Client: The target is a blue (type 1) copper domain-containing protein from Gammaproteobacteria: MPNKSRARFITSIFILAFSFGVAQAGEHEIGMAGWEFNPAELTITAGETVVWYNDDDTNHDIAFEIEFENAPTLEKPHKVRSTKRYAMTFNQPGIYRYTCKIHRDYDMKGVIIVKEADK

The starting nanobody, numbered sequentially, is: QVQLAESGGGLVQAGGSLRLSCAASGRTSDLEKMGWFRQAPGKERDFVAGINLGSGSTYYADSVKGRFTITRDNYKNTLYLQMDSLKPEDTAVYYCKGVLKPPGSPRFYNVWGQGTLVTVSS

The predicted pose of the binder on its target:
């Protein structure tokens, strides 16, 4: 029973791309409770991710003072319910100040400082 | 872990005073902040007063500024709320809250007391 060796087209090349050769994205945690972001000041490298955890029994939100990309703003804050989390990846170097709009009167604010990746 | 026990609630006439106490026990070295909250029937639990245990900074809701004073006794691990010039709208269950910030972690842990009832009659 002859089998035709070229009856099918075979595309067999799969290339697994390396994620990166220059900069490594990391994750950084920020806790929210007691009218505080902890740490209140966080320095990261461009391409890294920040994860906010609401460790409190009440709602908190995240609102950046300036508009950039899809970040939550004072006019459209992102609510983080108790025990939930929120994550953002920061790709552009800069200084990103933010607050919990619910608790502005208690000075609940933070800053993300994003540095360029090493060369 | 950490336990909080409130005391000092009761019935008082408008214009009167009460002092609430919150005794903290257990692993209290991780306590960063403590505070008082209150809940009137059918209402949400509202912030009253707080203190940062490291800096000593104090914070008050606008409705109690000038009437209530938060203090603490480091030796006894006890938080106090002195409530003066009490009004009927101060009637609520008062809760003590502790905020723990363990070293080497960005995460918080909260503890609550069981509450103490304050009734202010007109």

Consultant: All structures and binding outcomes here are computational estimates, and none has been measured.

Client: Binder E32 in CDR1 sits near the like-charged target E36. How does E32D compare with the start?

Consultant: It probably binds better, and becomes the parent sequence. D32 remains near E36, though its shorter side chain may ease the repulsion. Binder Y59 also gains packing against target W35.

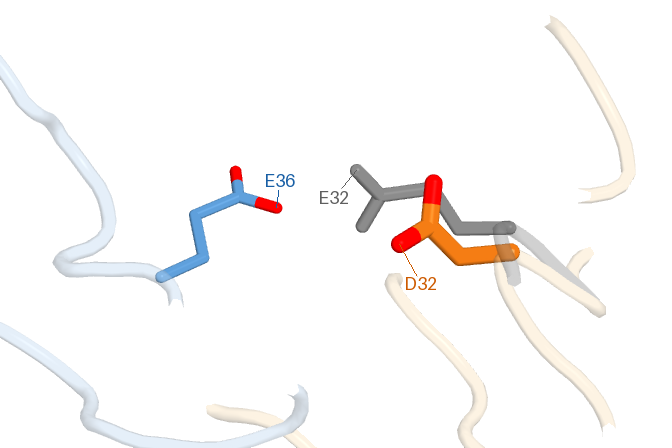
E32D beside target E36, with the old side chain gray, the new one orange and target residues blue. Only one of the repeated predictions is pictured each time, with dashes for its possible hydrogen bonds; the text goes by what most predictions agree on, which may be fewer bonds.

Client: In CDR3, V99 grazes target A33, N110 hydrogen-bonds to target D55's backbone, and F108 lies against target G31, M32, A33, E36 and N38. Do V99T, F108I and N110Y destabilize the association?

Consultant: Yes, predicted stability falls sharply, and no reliable pose emerges. Losing F108's broad ring is a plausible cause, but the three mutations are not separated.

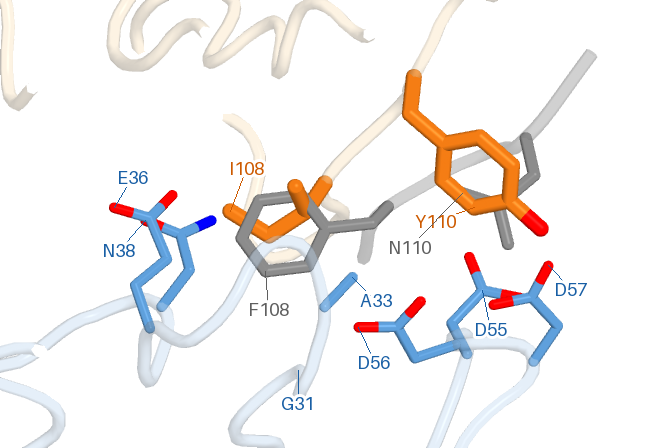
F108I and N110Y with target G31, A33, E36, N38 and D55–D57.

Client: Binder Y59 touches target W35 and Y106, while K101 pairs with target E36 and touches N38. Would Y59F and K101V, with F108Y at that broad contact, impair recognition?

Consultant: Yes, severely, in the prediction. F59 loses W35, V101 loses the salt bridge, and Y108 keeps most of the old packing. Any of them could contribute.

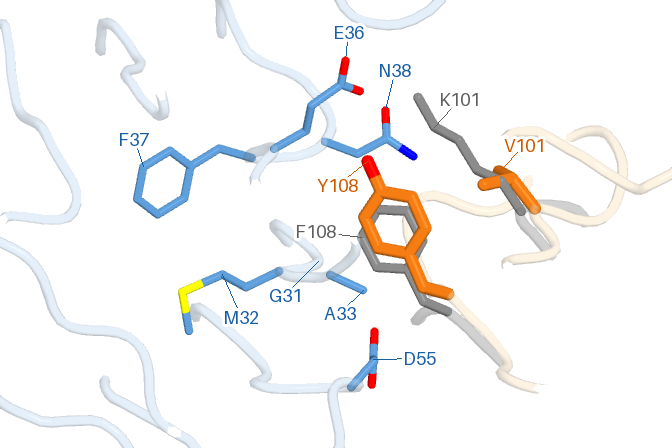
F108Y and K101V near target G31–A33, E36–N38 and D55, with the old binder laid onto the new pose.

Client: Binder K33 touches target G34 and forms a salt bridge with E36. How does K33L compare?

Consultant: It probably matches the parent sequence, which stays. Leucine rests on target G34 and W35, and binder N52 gains a hydrogen bond to E36, perhaps offsetting the lost bridge.

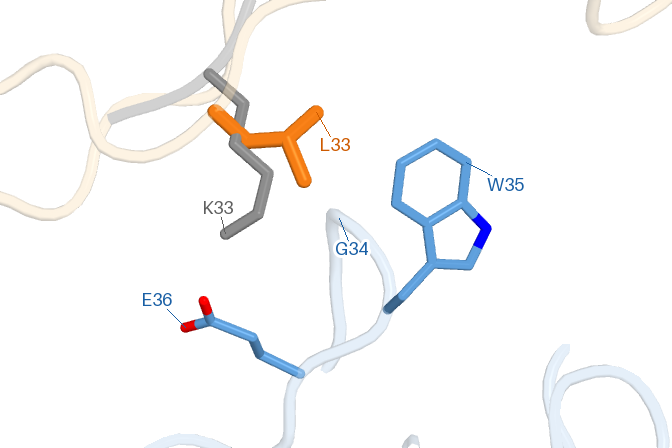
K33L with target G34, W35 and E36.

Client: Does Y59I, where CDR2 meets target W35 and Y106, loosen the complex?

Consultant: No, predicted stability is about the same, and the mutation is not kept. Isoleucine reaches both rings, suggesting that a nonaromatic hydrophobic side chain suffices.

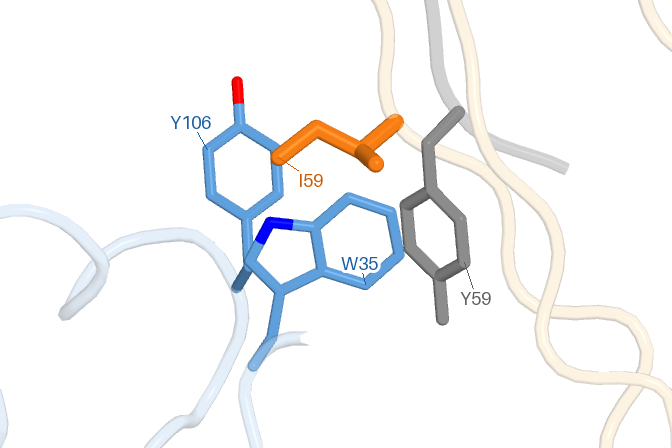
Y59I with target W35 and Y106.

Client: Binder P106 rests on target E29, and its backbone hydrogen-bonds to target G31 and N38. P106E would impair recognition: true?

Consultant: True, predicted recognition drops steeply, with no dependable pose. A carboxylate beside E29 would likely be repelled.

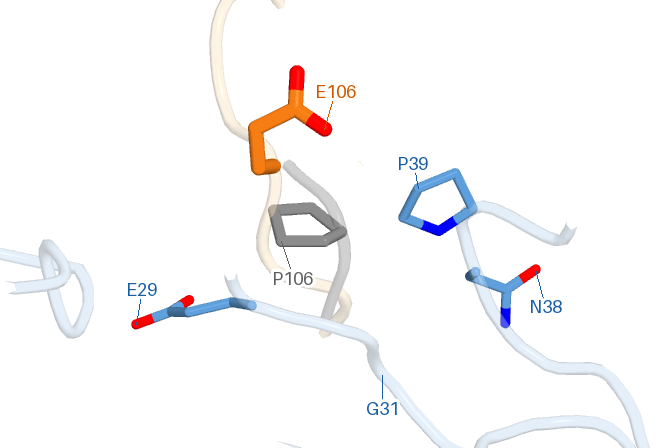
P106E with target E29, G31, N38 and P39.

Client: Binder D32 is near target E36, while binder M34 and L53 make no lasting contact. How do D32K, M34L and L53F fare together?

Consultant: The mutant probably binds far worse, and its placement is uncertain. Lysine should complement E36, so simple charge pairing does not explain this. The other mutations might disturb the binder's loops.

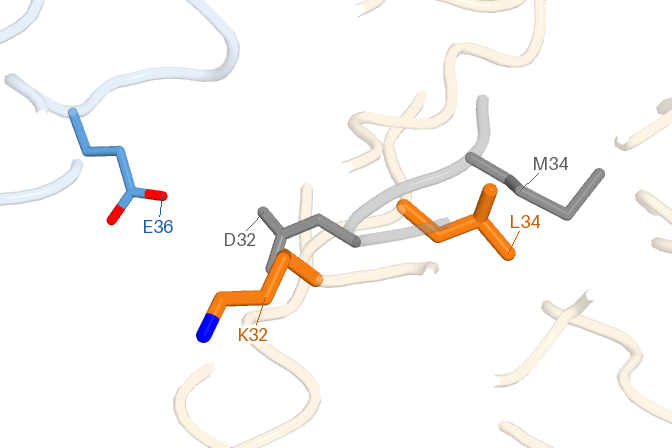
D32K and M34L with target E36.

Client: Binder Y59 meets the target's two rings, P106 its E29, and F108 its G31–A33 stretch. Do Y59K, P106T and F108I weaken the association?

Consultant: Yes, greatly, by prediction, leaving no credible pose. Three contact sites change at once, so none can be singled out.

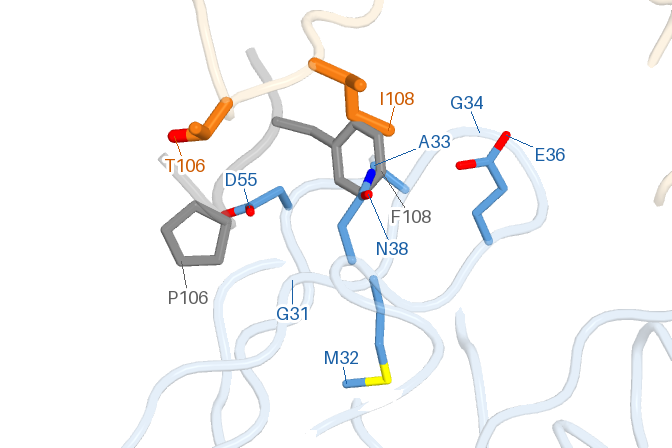
F108I and P106T with target G31–G34, E36, N38 and D55.

Client: Would P106A, at the binder's contact with target E29, G31 and N38, impair recognition?

Consultant: No, predicted recognition holds steady, and the parent sequence stays. Alanine preserves the packing and both backbone hydrogen bonds, so the proline ring appears dispensable.

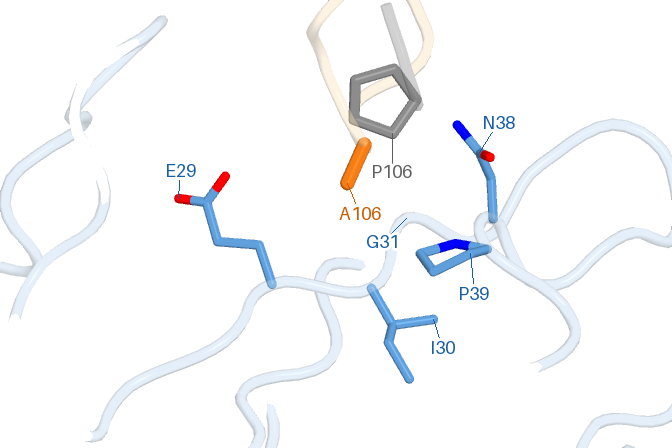
P106A with target E29–G31, N38 and P39.

Client: Binder R107 lies against target Y53 and forms a salt bridge with target D55. How does R107Y compare?

Consultant: It probably falls far below the parent sequence, with no trustworthy pose. Tyrosine cannot supply the positive charge that D55 seems to need.

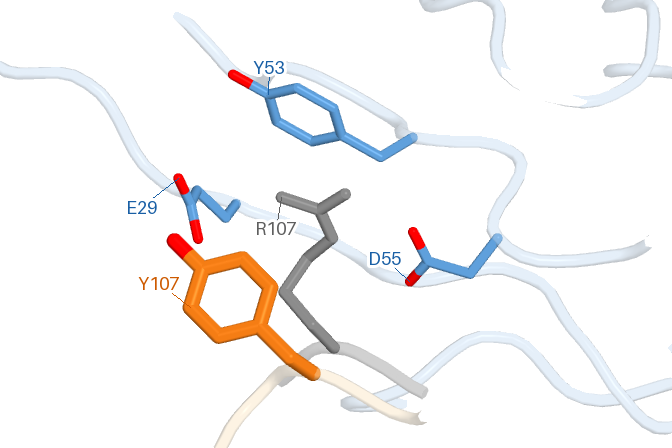
R107Y laid onto the earlier design's pose, with target E29, Y53 and D55.

Client: Binder D32 neighbors target E36, V99 skims target A33, and R107 pairs with target D55. Do D32R, V99R and R107Y destabilize the complex?

Consultant: Yes, it is predicted to be much less stable, without a settled pose. R107Y alone may account for that, and the added arginines offer no rescue.

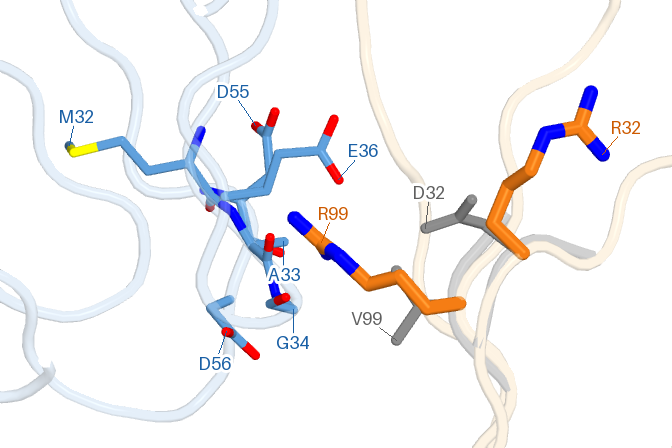
V99R and D32R laid onto the earlier design's pose, with target M32–G34, E36, D55 and D56.

Client: Binder K33 pairs with target E36, S55 has no regular contact, and Y59 meets target W35 and Y106. Would K33L, S55T and Y59I impair recognition?

Consultant: No, predicted recognition improves, making this the parent sequence. L33 and I59 both touch W35, and binder N52 hydrogen-bonds to E36, although K101 loses its bridge there. T55 makes no steady contact. K33L and Y59I are each neutral alone, so the gain may come from their combination or from S55T.

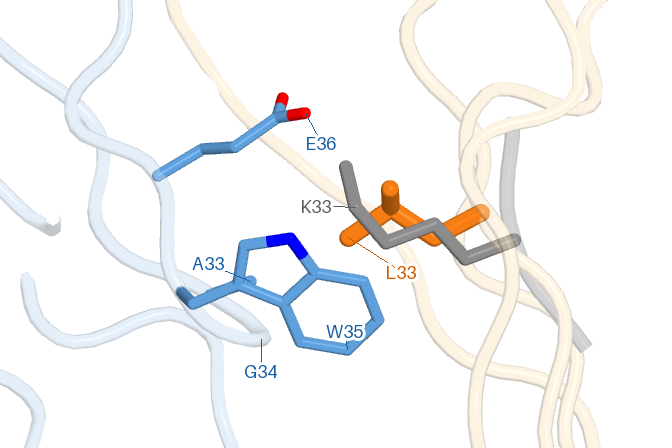
K33L with target A33–E36.

Client: Binder L33 now touches target W35 and E36, I51 brushes W35, and F108 covers target G31–A33, N38 and D55. How do L33E, I51L and F108E fare?

Consultant: They probably do far worse, and no convincing pose remains. Two hydrophobic contacts become carboxylates facing an acidic surface, a likely mismatch, though their individual shares are unknown.

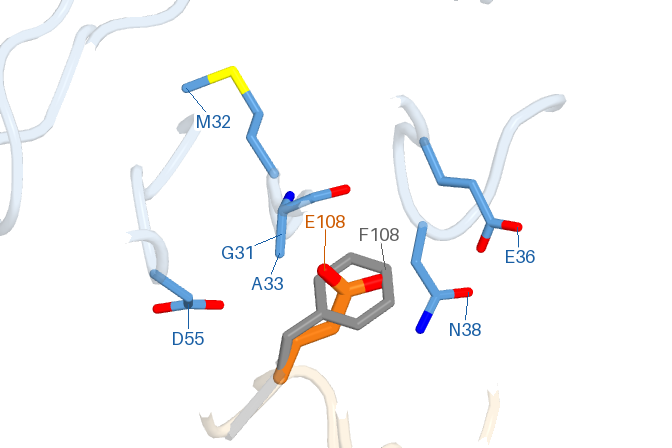
F108E laid onto the earlier design's pose, with target G31–A33, E36, N38 and D55.

Client: Binder S105 only just reaches target N38. Does S105L make the association less stable?

Consultant: Yes, much less, the prediction says. L105's backbone hydrogen-bonds to N38, but binder W112 loses its hydrogen bond to target D57, and other contacts shift. The bulkier residue may reshape CDR3; the contacts alone hardly explain so large a drop.

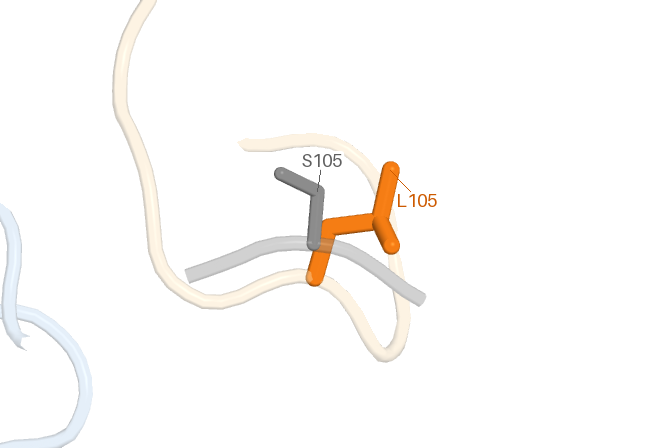
S105L, with no target residue close enough to draw.

Client: Binder I51 makes marginal contact with target W35. I51L would impair recognition: true?

Consultant: True, predicted recognition declines. Leucine loses that contact, and its different branching may alter how CDR2 is supported.

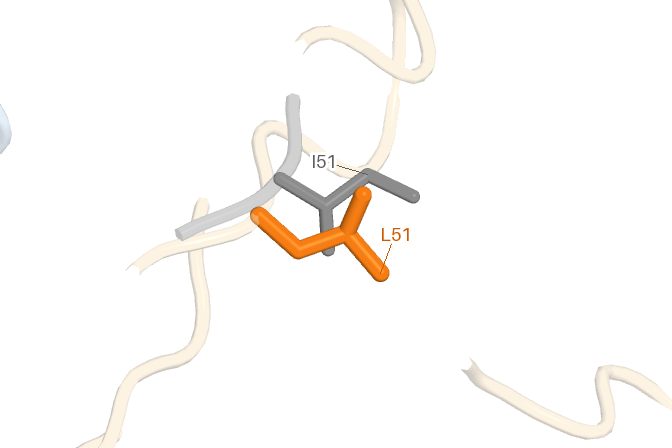
I51L, with no target residue near enough to show.

Client: Binder G50 skims target W35, N52 hydrogen-bonds to target E36, and P106 sits on target E29. How do G50N, N52Q and P106V compare?

Consultant: The mutant probably binds far worse. N50 and Q52 press against W35, Q52 keeps the hydrogen bond, and V106 adds packing on target N38 and P39. Binder W112 loses its bond to target D57, so the added bulk may displace the binder.

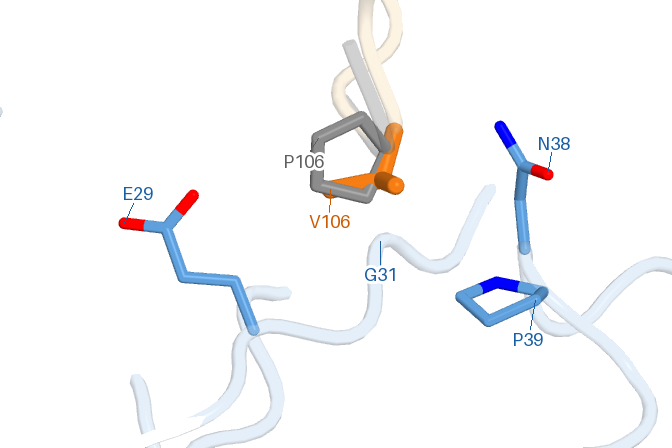
P106V with target E29, G31, N38 and P39.

Client: Binder I59 lies against target W35 and Y106. Does the reversion I59Y destabilize the complex?

Consultant: Yes, predicted stability drops, although tyrosine touches both rings. The two residues perform alike alongside K33 and S55, so isoleucine's advantage seems to depend on L33, T55 or both.

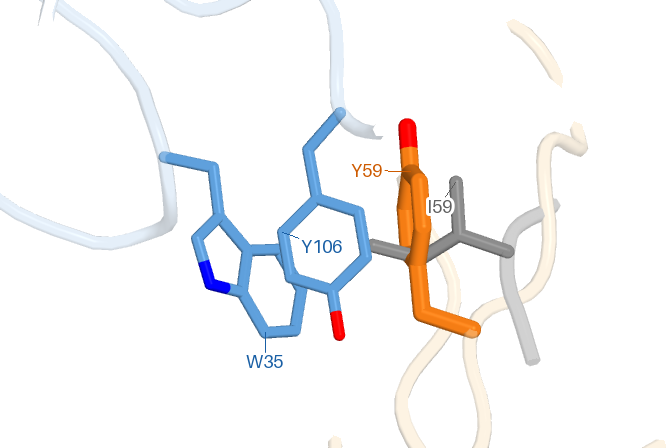
I59Y with target W35 and Y106.

Client: Binder Y109 in CDR3 has no persistent target contact. Would Y109D impair recognition?

Consultant: No, predicted recognition improves, and the mutation is kept. D109 also lacks steady contact, so the reason is unclear; it may influence the loop's conformation.

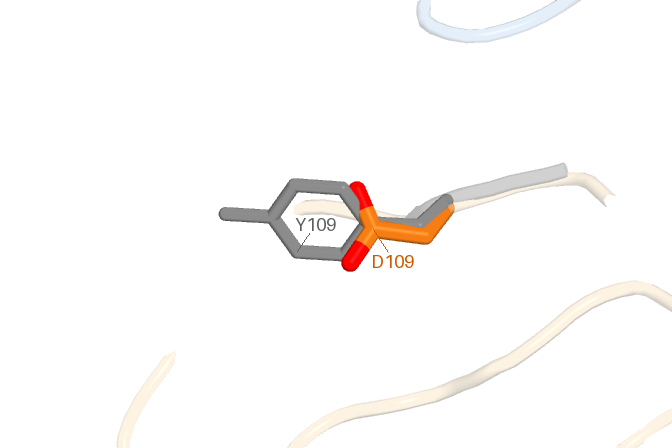
Y109D, with no target residue within drawing range.

Client: Which design is best overall?

Consultant: That mutant, carrying E32D, K33L, S55T, Y59I and Y109D. It is predicted to bind far better than the start, with a confidently modelled interface: QVQLAESGGGLVQAGGSLRLSCAASGRTSDLDLMGWFRQAPGKERDFVAGINLGTGSTIYADSVKGRFTITRDNYKNTLYLQMDSLKPEDTAVYYCKGVLKPPGSPRFDNVWGQGTLVTVSS

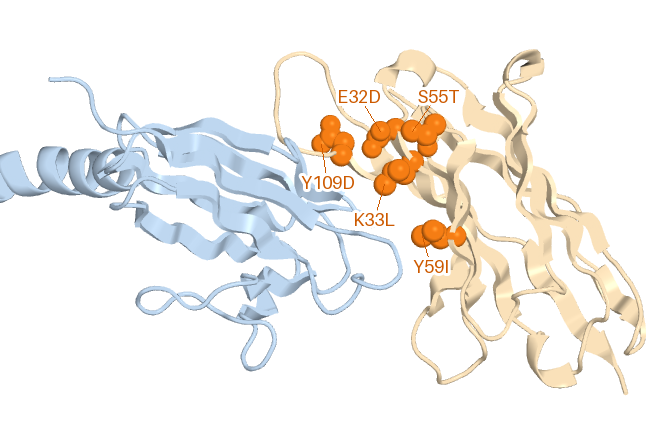
The final complex, with the target pale blue, the binder pale orange and side chains differing from the start as orange spheres.

Client: What does this target want from a binder?

Consultant: The predictions favor a CDR3 with arginine at 107 for target D55 and a compact proline or alanine at 106, whose backbone bonds to target G31 and N38. They retain phenylalanine at 108 across target G31–A33, though it is never changed alone. Binder K97, N110 and W112 add charged and polar contacts with target D55–D57.

Around target W35 and Y106, they favor aliphatic L33 and I59, in a binder that also carries T55 and I51, with N52 hydrogen-bonding to target E36. Aspartate is preferred over glutamate at binder position 32 and over tyrosine at 109.

They disfavor glutamate at binder 106, leucine at 105 or 51, and trading away R107's charge. Mutants that replace F108 or enlarge binder residues 50 and 52 are also predicted to fare badly, though always alongside other mutations.